# Mutating a minibinder against a helical patch on a pyrophosphokinase

The surface covered by this binder was mostly helical, with small and hydrophobic side chains bordered by arginines and aspartates. It belonged to 2-amino-4-hydroxy-6-hydroxymethyldihydropteridine pyrophosphokinase, a folate biosynthesis enzyme, from Alphaproteobacteria. All structures and binding effects described here came from prediction, not measurement.

Target sequence: MAEAVLSLGGNLGEPRATLARAVEVLCADAAVRLLARSSDYRTPPWGDTDQPAFVNLCILVDTSLSPHDLLARARSVETALGRDRVRERRWGPRTADIDIVSYGDAAGDVIIEDPDLVLPHPRAAERAFVLVPLAEIAPDHRLGGIAVRDLVARLDTSGITRLTSK

Starting binder, 73 residues: MRERKEELFEDFAKMYEKHKKKGPSFSELHKDFEKLVRKYGDVLTSDEAVKLYAFLLRGKADYDEIKRVLGLA

Folding the sequences together gives this model.
């Protein structure tokens, strides 16, 4: 068994409902068991864009899946949630983005540098929209040897708002 | 629409039995599921797709449950 941190986000349609369904399906069987779920957070879009605000959350899971099998599950969930039966486009919108932030067991973090999967996620330690939700549920979790609470302290988190429970 | 949903059911049932029998290779399961969702994008909603995927993960659905999700029963 391993512990994994997943980051979920979206800004299309009804993102809070979409991400709640994503978590539910990711954890639909015994192979992925939900250990903790952060609140939803509203986060600003990147830069000076006119895009809608994002909703982000993190989960901590216990899993028997390998890192690549967990990724395959995440991609299947994204595919299922991104379908529009009336319209299908090559670049069709993704209503949920699911990233594996880290994956580890009692021996420590698993390090992967494959073309399709890099663990720990190469940019998570610089992303307030990942770290703020993660700090709520796992402030002592380490990314690159640094506790999430300390990583958050280094970042500008202005504009990130915790959303109330539904 | 109903004829397409019946084709979808038949293709999904083959995939379901394949992965139930062998146990999942999740890479292969993802590829099969993605192809199904792409093939039936004209009739398959996100709600239906999520429910079908959950059936694949659990491996306990009977065919009447699957038909109900697709509006065939």
């Amino acid at each position: 068994m391993a512990e994994a941190v997943l980051s979920l986000g979206g800004n299309l349609g009804e993102p809070r409902a979409t991400l709640a369904r994503a978590v539910e399906v990711l954890c639909a069987d015994a192979a992925v068991r939900l250990l903790a779920r952060s609140s939803d957070y509203r986060t600003p879009p990147w830069g000076d864009t006119d895009q809608p605000a994002f909703v982000n959350l993190c989960i901590l899971v216990d899993t028997s899946l390998s890192p690549h099998d967990l990724l395959a599950r995440a991609r299947s969930v994204e595919t299922a949630l991104g379908r529009d039966r009336v319209r299908e486009r090559r670049w069709g919108p993704r209503t949920a983005d699911i990233d594996i932030v880290s994956y580890g067991d009692a021996a420590g973090d698993v390090i992967i540098e494959d073309p399709d999967l890099v663990l720990p996620h190469p940019r998570a330690a610089e992303r307030a929209f990942v770290l703020v939700p993660l700090a709520e549920i796992a402030p002592d979790h380490r990314l690159g040897g640094i506790a999430v609470r300390d990583l958050v302290a280094r970042l500008d988190t202005s504009g990130i708002t915790r959303l109330t429970s539904k | 629409m109903r004829e397409r949903k019946e084709e979808l059911f038949e293709d999904f049932a083959k995939m379901y039995e394949k992965h139930k029998k062998k146990g999942p290779s999740f890479s292969e399961l993802h590829k099969d599921f993605e192809k199904l969702v792409r093939k039936y994008g004209d009739v398959l909603t996100s709600d239906e797709a999520v429910k079908l995927y959950a059936f694949l993960l659990r491996g306990k659905a009977d065919y009447d449950e699957i038909k109900r999700v697709l509006g065939l029963a």

The binder's second helix lay along the target from Leu65 to Arg83, while its third reached Arg21, Val25, Ala28 and Asp29 and shared the stretch around Ala80. Every mutation below was in the binder, and each mutant was compared with the template, meaning the best design up to that point.

## Phenylalanine 26 to histidine, glycine 41 to alanine

Following these mutations, the modelled complex was more stable, and the mutant became the template. His26, in the second helix, kept phenylalanine's contacts with the target's Leu65 and Asp69; a more polar ring may have suited that acidic neighbour. Ala41 sat in a loop with no lasting target contact. The gain came despite binder Asp47 losing its salt bridge to target Arg21, and neither mutation could be credited alone.

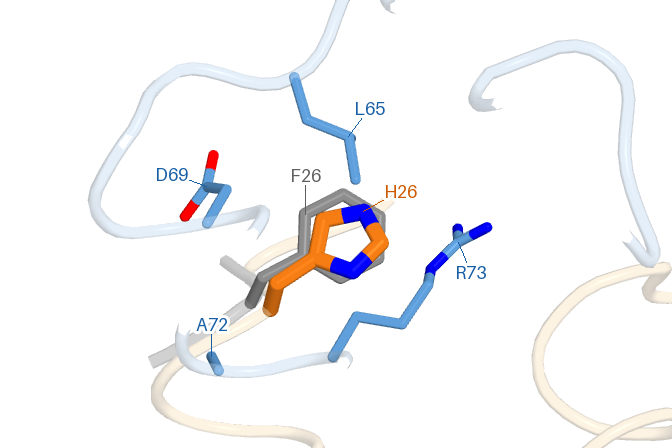
Phenylalanine 26 to histidine near target Leu65 and Asp69, with the old side chain gray, the new one orange and target residues blue. Here and below, any dashes link polar atoms that lie close in one sampled model; a bond that most other predictions lack is treated as absent in the text.

## Glutamate 10 to arginine, glutamate 34 to isoleucine

In this binder, the pair reduced predicted binding, so the template stayed. Position 10, in the first helix, was away from the interface, and Ile34 rested on target Thr79 as glutamate had. The binder even gained contacts with target Ala72 and Ser76, leaving the decline unexplained.

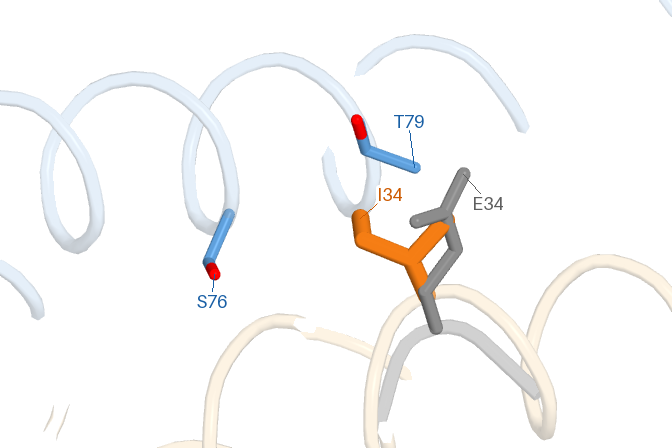
Glutamate 34 to isoleucine beside target Ser76 and Thr79.

## Histidine 30 to phenylalanine, tyrosine 53 to phenylalanine, leucine 57 to arginine

Carrying these mutations, the binder was expected to attach far less firmly, and it could not be placed reliably. His30 had hydrogen-bonded to target Ser76, which phenylalanine could not do. In the third helix, Tyr53 had covered target Ser76 and Val77, and Leu57 had leaned on Arg73, where an incoming arginine might have been repelled.

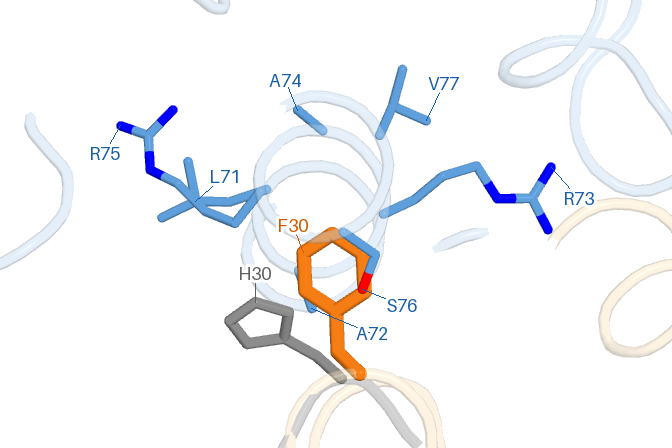
Histidine 30 to phenylalanine, overlaid on the earlier pose, near target Ala72, Arg75 and Ser76.

## Valine 37 to isoleucine, alanine 49 to glutamate, valine 50 to threonine

This mutant was a far worse predicted binder than the template, with no dependable placement. Val37 had touched target Thr79, Ala49 had faced Ala80, and Val50 had nestled among Val25, Ala80 and Leu81. Bringing a charge and a hydroxyl into that hydrophobic patch was plausibly costly.

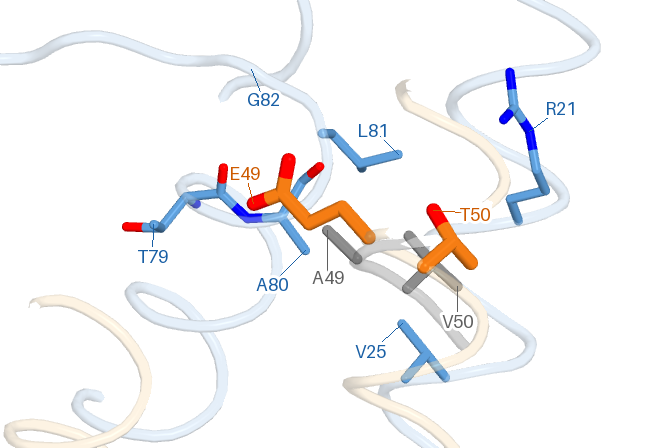
Valine 50 to threonine and alanine 49 to glutamate, overlaid on the earlier pose, near target Val25, Ala80 and Leu81.

## Tyrosine 53 to lysine, arginine 58 to alanine

The mutant's predicted affinity decreased sharply, and its position became uncertain. Lysine replaced the ring over target Ser76 and Val77 with a flexible positive chain near Arg73. Alanine could not reproduce the hydrogen bond from binder Arg58 to the backbone of target Ala28. Either change could have contributed.

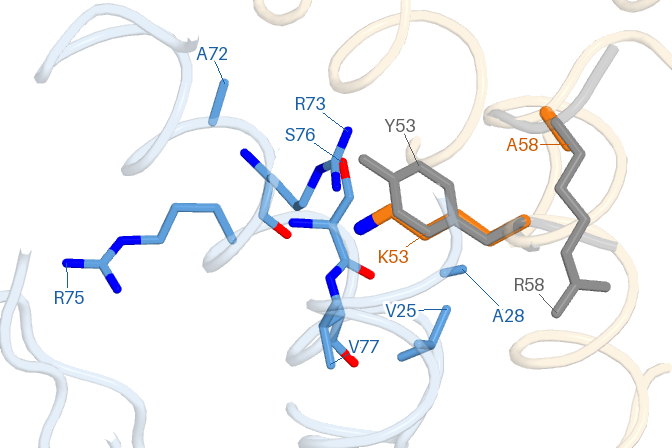
Tyrosine 53 to lysine and arginine 58 to alanine, overlaid on the earlier pose, near target Ala28, Arg73 and Val77.

## Glutamate 34 to phenylalanine, valine 37 to alanine, aspartate 47 to arginine

These mutations produced much weaker predicted binding and no trustworthy arrangement. Binder positions 34 and 37 had both met target Thr79, and one grew while the other shrank, perhaps spoiling the fit. Arg47 also put a positive charge where aspartate had grazed target Arg21.

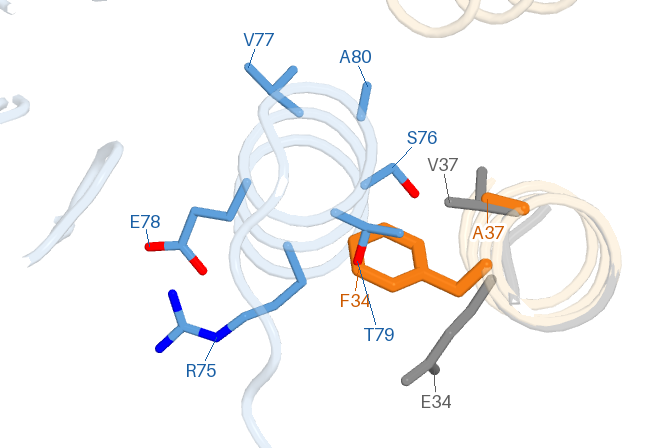
Glutamate 34 to phenylalanine and valine 37 to alanine, overlaid on the earlier pose, near target Thr79.

## Glutamate 34 to isoleucine, valine 50 to leucine, alanine 54 to valine

With these mutations, the complex was predicted to be more stable, and all three were carried forward. Leu50 retained the contacts with target Val25, Ala80 and Leu81. Val54 settled against target Val25 and Ala28, where alanine had only brushed Val25. Ile34 stayed on target Thr79, and binder Tyr53 now reached Arg73. Fuller hydrophobic packing by the third helix was a likely explanation, since Ile34 had also appeared in a losing mutant.

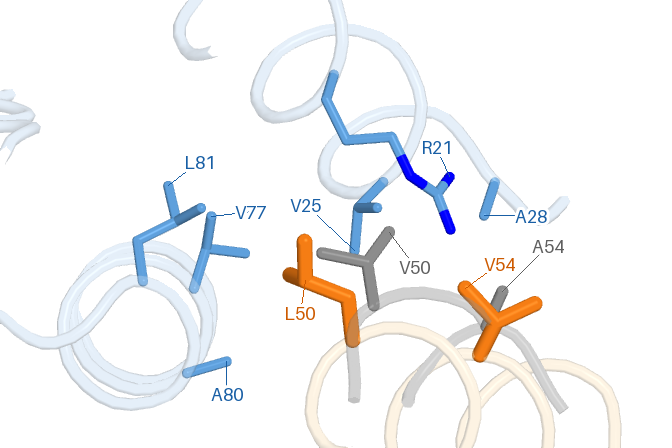
Valine 50 to leucine and alanine 54 to valine near target Val25, Ala28, Ala80 and Leu81.

## Arginine 38 to lysine, alanine 49 to glycine, leucine 57 to arginine

Here the mutations greatly reduced modelled binding. Arg57 formed a salt bridge with target Asp29 and a hydrogen bond to the Val25 backbone, but sat close to the like charge of Arg73. Gly49 nearly lost target Ala80, Lys38 gave up a marginal contact with Asp84, and binder Val54 left Ala28. Repulsion and poorer packing may have outweighed the new bonds.

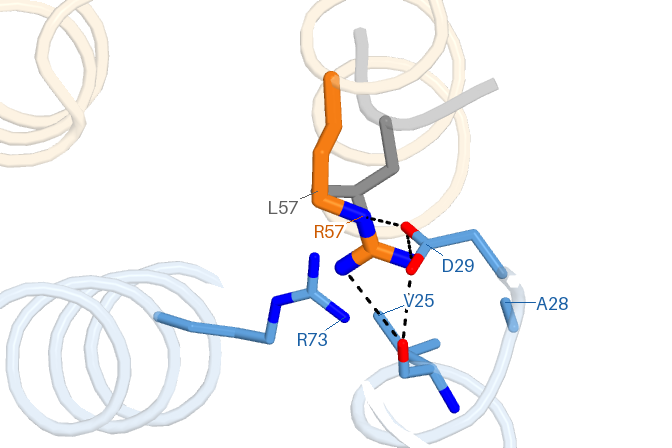
Leucine 57 to arginine near target Val25, Asp29 and Arg73.

## Proline 24 to lysine, tyrosine 53 to phenylalanine, arginine 58 to lysine

Carrying this set, the binder was predicted to attach about as firmly, and the template was retained. Phe53 kept tyrosine's contacts with target Val25, Arg73, Ser76 and Val77, suggesting that the ring mattered more than the hydroxyl. Lys58 lay against target Ala28 without arginine's hydrogen bond. Loop position 24 remained off the interface.

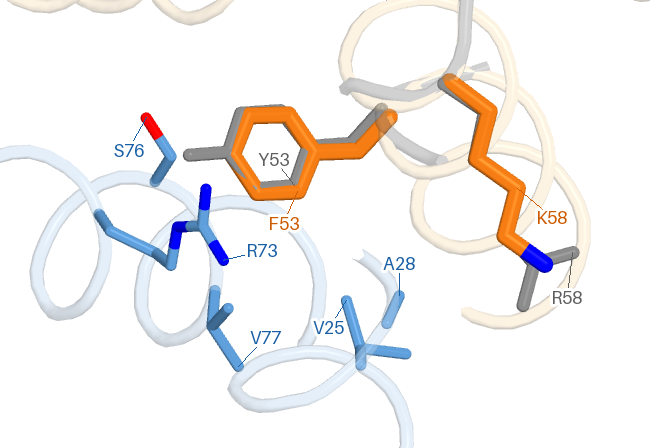
Tyrosine 53 to phenylalanine and arginine 58 to lysine near target Ala28, Arg73 and Val77.

## Leucine 50 to tyrosine, tyrosine 53 to histidine, leucine 57 to phenylalanine

This mutant was computed to be a far worse binder than the template, and it shifted on the target. Tyr50 left the patch around target Leu81 for Val23 and Glu24, His53 moved to target Leu34 and Arg37, and Phe57 lost Arg73. The new rings may not have fitted the original site.

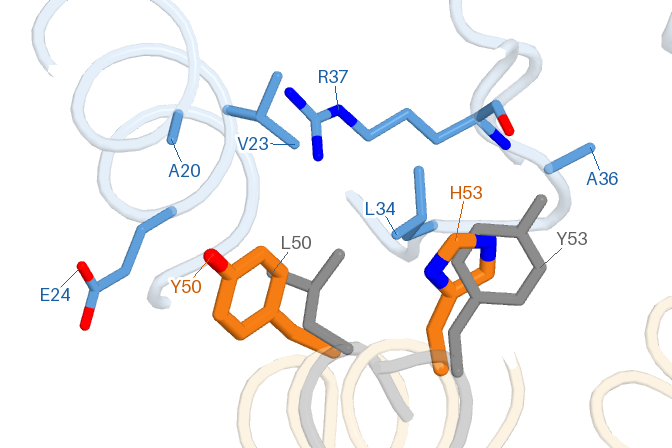
Leucine 50 to tyrosine and tyrosine 53 to histidine, with the old binder overlaid on the new pose, near target Val23, Glu24, Leu34 and Arg37.

## Histidine 30 to alanine, lysine 31 to arginine, lysine 51 to glutamate

Predicted affinity increased, making this mutant the template. Ala30 still touched target Ala72 but gave up histidine's hydrogen bonds to Ala72 and Ser76. Meanwhile, binder Ser27 bonded to target Asp69, and Ile34 spread onto Arg75 and Ser76, so the smaller residue may have let the second helix settle closer. Arg31 made no lasting contact. Glu51 only skimmed target Arg21, though its charge was more complementary than lysine's.

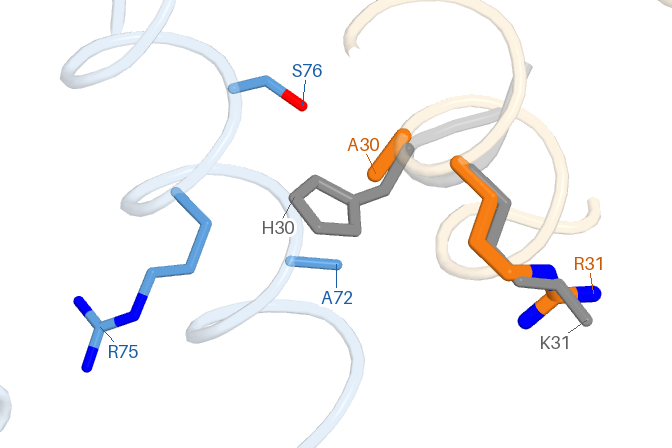
Histidine 30 to alanine and lysine 31 to arginine near target Ala72, Arg75 and Ser76.

## Phenylalanine 33 to alanine, serine 46 to histidine

The result was much weaker predicted binding. Phe33 had spanned target Ser76 and Ala80, whereas alanine scarcely reached Ser76. His46, early in the third helix, stayed against target Leu81 and hydrogen-bonded to its backbone instead of Ala80's. The space left by the missing ring was the likelier cause.

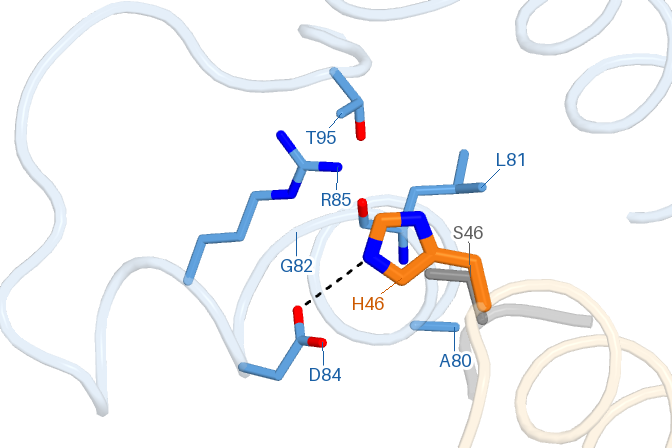
Serine 46 to histidine near target Ala80 and Leu81.

## Glutamate 51 to aspartate, leucine 57 to proline, arginine 58 to asparagine

Following these mutations, the modelled complex was far less stable. Asp51 gained a salt bridge with target Arg21, but Pro57 kept only Asp29, losing Arg73, and Asn58 lacked the bond to the Ala28 backbone. Binder Tyr53 also lost target Val77. Proline, which cannot donate a backbone hydrogen bond, may have distorted the third helix.

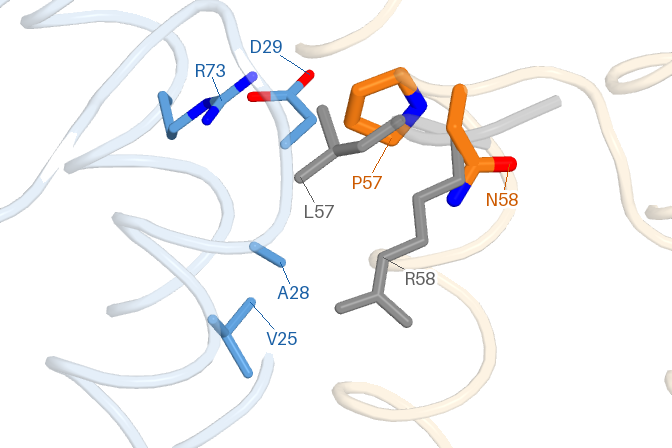
Leucine 57 to proline and arginine 58 to asparagine near target Ala28, Asp29 and Arg73.

## Phenylalanine 33 to threonine, alanine 49 to tyrosine, arginine 58 to tyrosine

In this binder, the combination cut predicted binding severely and left no credible placement. Phe33 and Ala49 had both rested on target Ala80, so threonine probably left a gap while tyrosine crowded the same spot. Tyr58 replaced the arginine bonded to target Ala28.

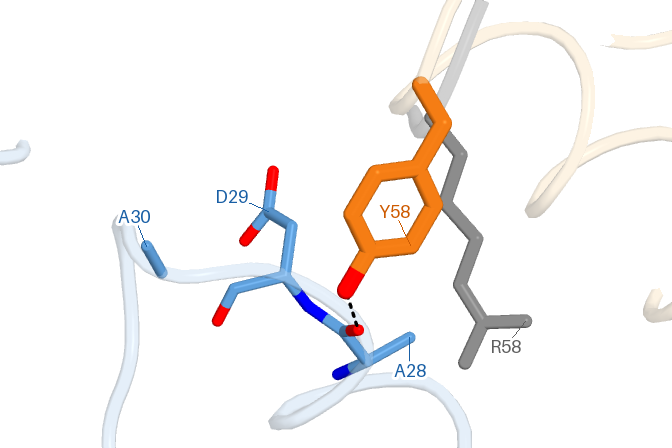
Arginine 58 to tyrosine near target Ala28 and Asp29.

## Alanine 30 to glycine, isoleucine 34 to valine, leucine 50 to threonine

With these smaller residues, the binder was expected to attach less firmly. Gly30 lost target Ala72, and Val34 kept Thr79 but not Arg75 or Ser76. Thr50 retained leucine's partners and hydrogen-bonded to target Arg21, yet binder Ser46 lost its bond to Ala80. Thinner packing apparently outweighed the polar gain.

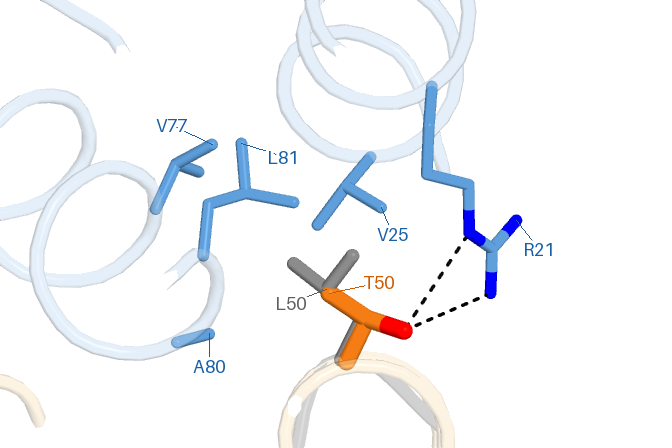
Leucine 50 to threonine near target Arg21, Val25, Ala80 and Leu81.

## Serine 27 to threonine, leucine 44 to isoleucine, glutamate 65 to aspartate

This mutant was about as good a predicted binder as the template, which stayed. Thr27 lost serine's hydrogen bonds to target Asp69 and only brushed His68, Asp69 and Ala72. Binder positions 44, in a loop, and 65, in the fourth helix, lay outside the interface.

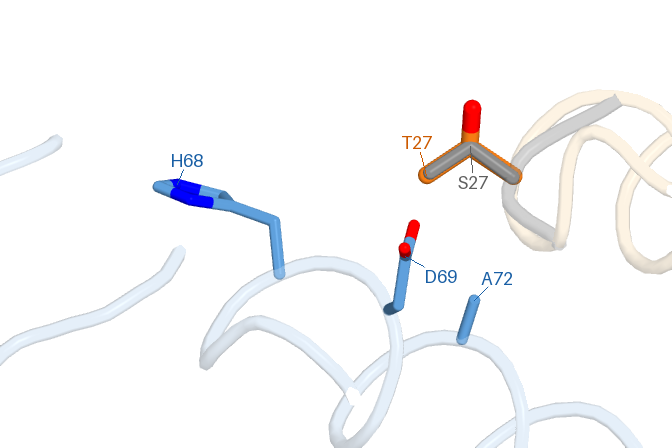
Serine 27 to threonine near target His68, Asp69 and Ala72.

## Lysine 22 to glutamine, serine 27 to threonine

Predicted affinity was roughly maintained, and the template was kept. Gln22, in the first helix, stayed clear of the target, while Thr27 again failed to bond to target Asp69. Two similar outcomes suggested that those hydrogen bonds contributed little.

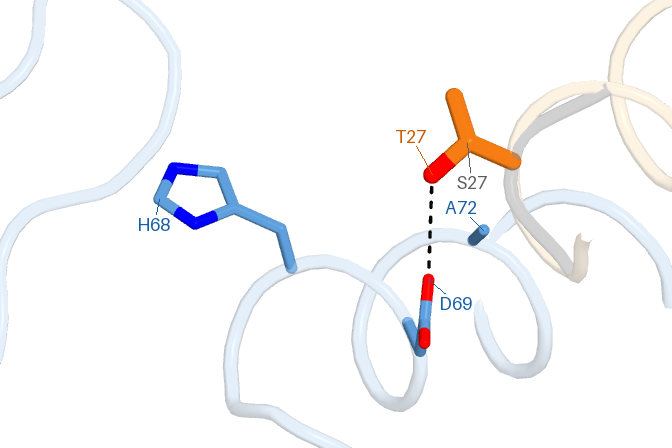
Serine 27 to threonine beside target His68, Asp69 and Ala72.

## Phenylalanine 33 to glutamine, alanine 49 to arginine, arginine 58 to leucine

These mutations gave far weaker predicted binding, with no reliable position on the target. Gln33 and Arg49 put polar groups where hydrophobic ones had covered target Ala80, a probable mismatch. Leu58's side chain could not hydrogen-bond to target Ala28.

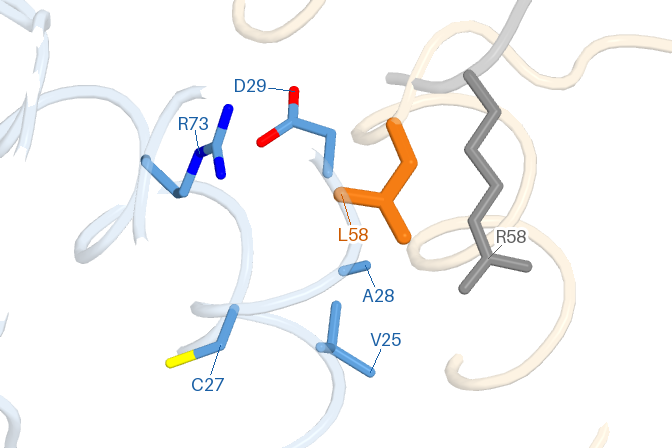
Arginine 58 to leucine, overlaid on the earlier pose, near target Ala28 and Asp29.

## The resulting design and the target's preferences

The best design was the template that acquired Ala30, Arg31 and Glu51, on top of His26, Ile34, Ala41, Leu50 and Val54. Its predicted binding was far better than the starting binder's, with a confidently modelled interface.

Final sequence: MRERKEELFEDFAKMYEKHKKKGPSHSELARDFIKLVRKYADVLTSDEALELYVFLLRGKADYDEIKRVLGLA

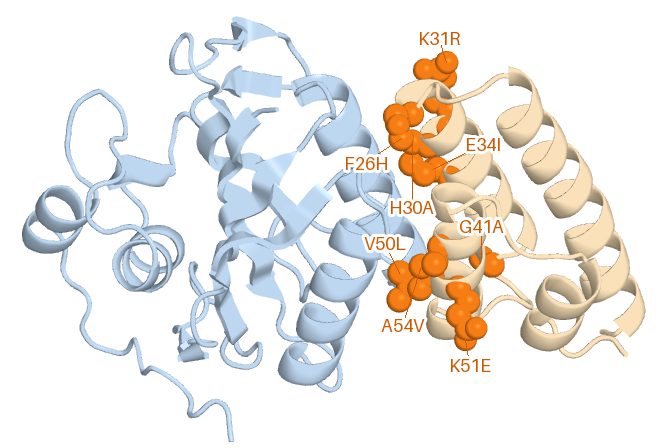
The final complex, with the target pale blue, the binder pale orange and side chains that differ from the start as orange spheres.

Because mutations came in groups, individual preferences remained inferences. The predictions favored a hydrophobic centre: binder Phe33 and a small Ala49 over target Ala80, Leu50 and Val54 against Val25, and tyrosine or phenylalanine at 53 across Ser76 and Val77. Along the second helix, they favored a compact Ala30 on target Ala72, with Ile34 and Val37 on Thr79.

At the edges, they favored binder His26 by target Leu65 and Asp69, Ser46 by Ala80, Leu57 against Arg73, and arginine or lysine at 58 by Ala28. Position 27 accepted serine or threonine.

The changes to avoid, according to the predictions, were removing the ring at 33 or 53, replacing Ala49, putting threonine or tyrosine at 50, and putting arginine, proline or phenylalanine at 57. New salt bridges did not rescue mutants that lost packing elsewhere.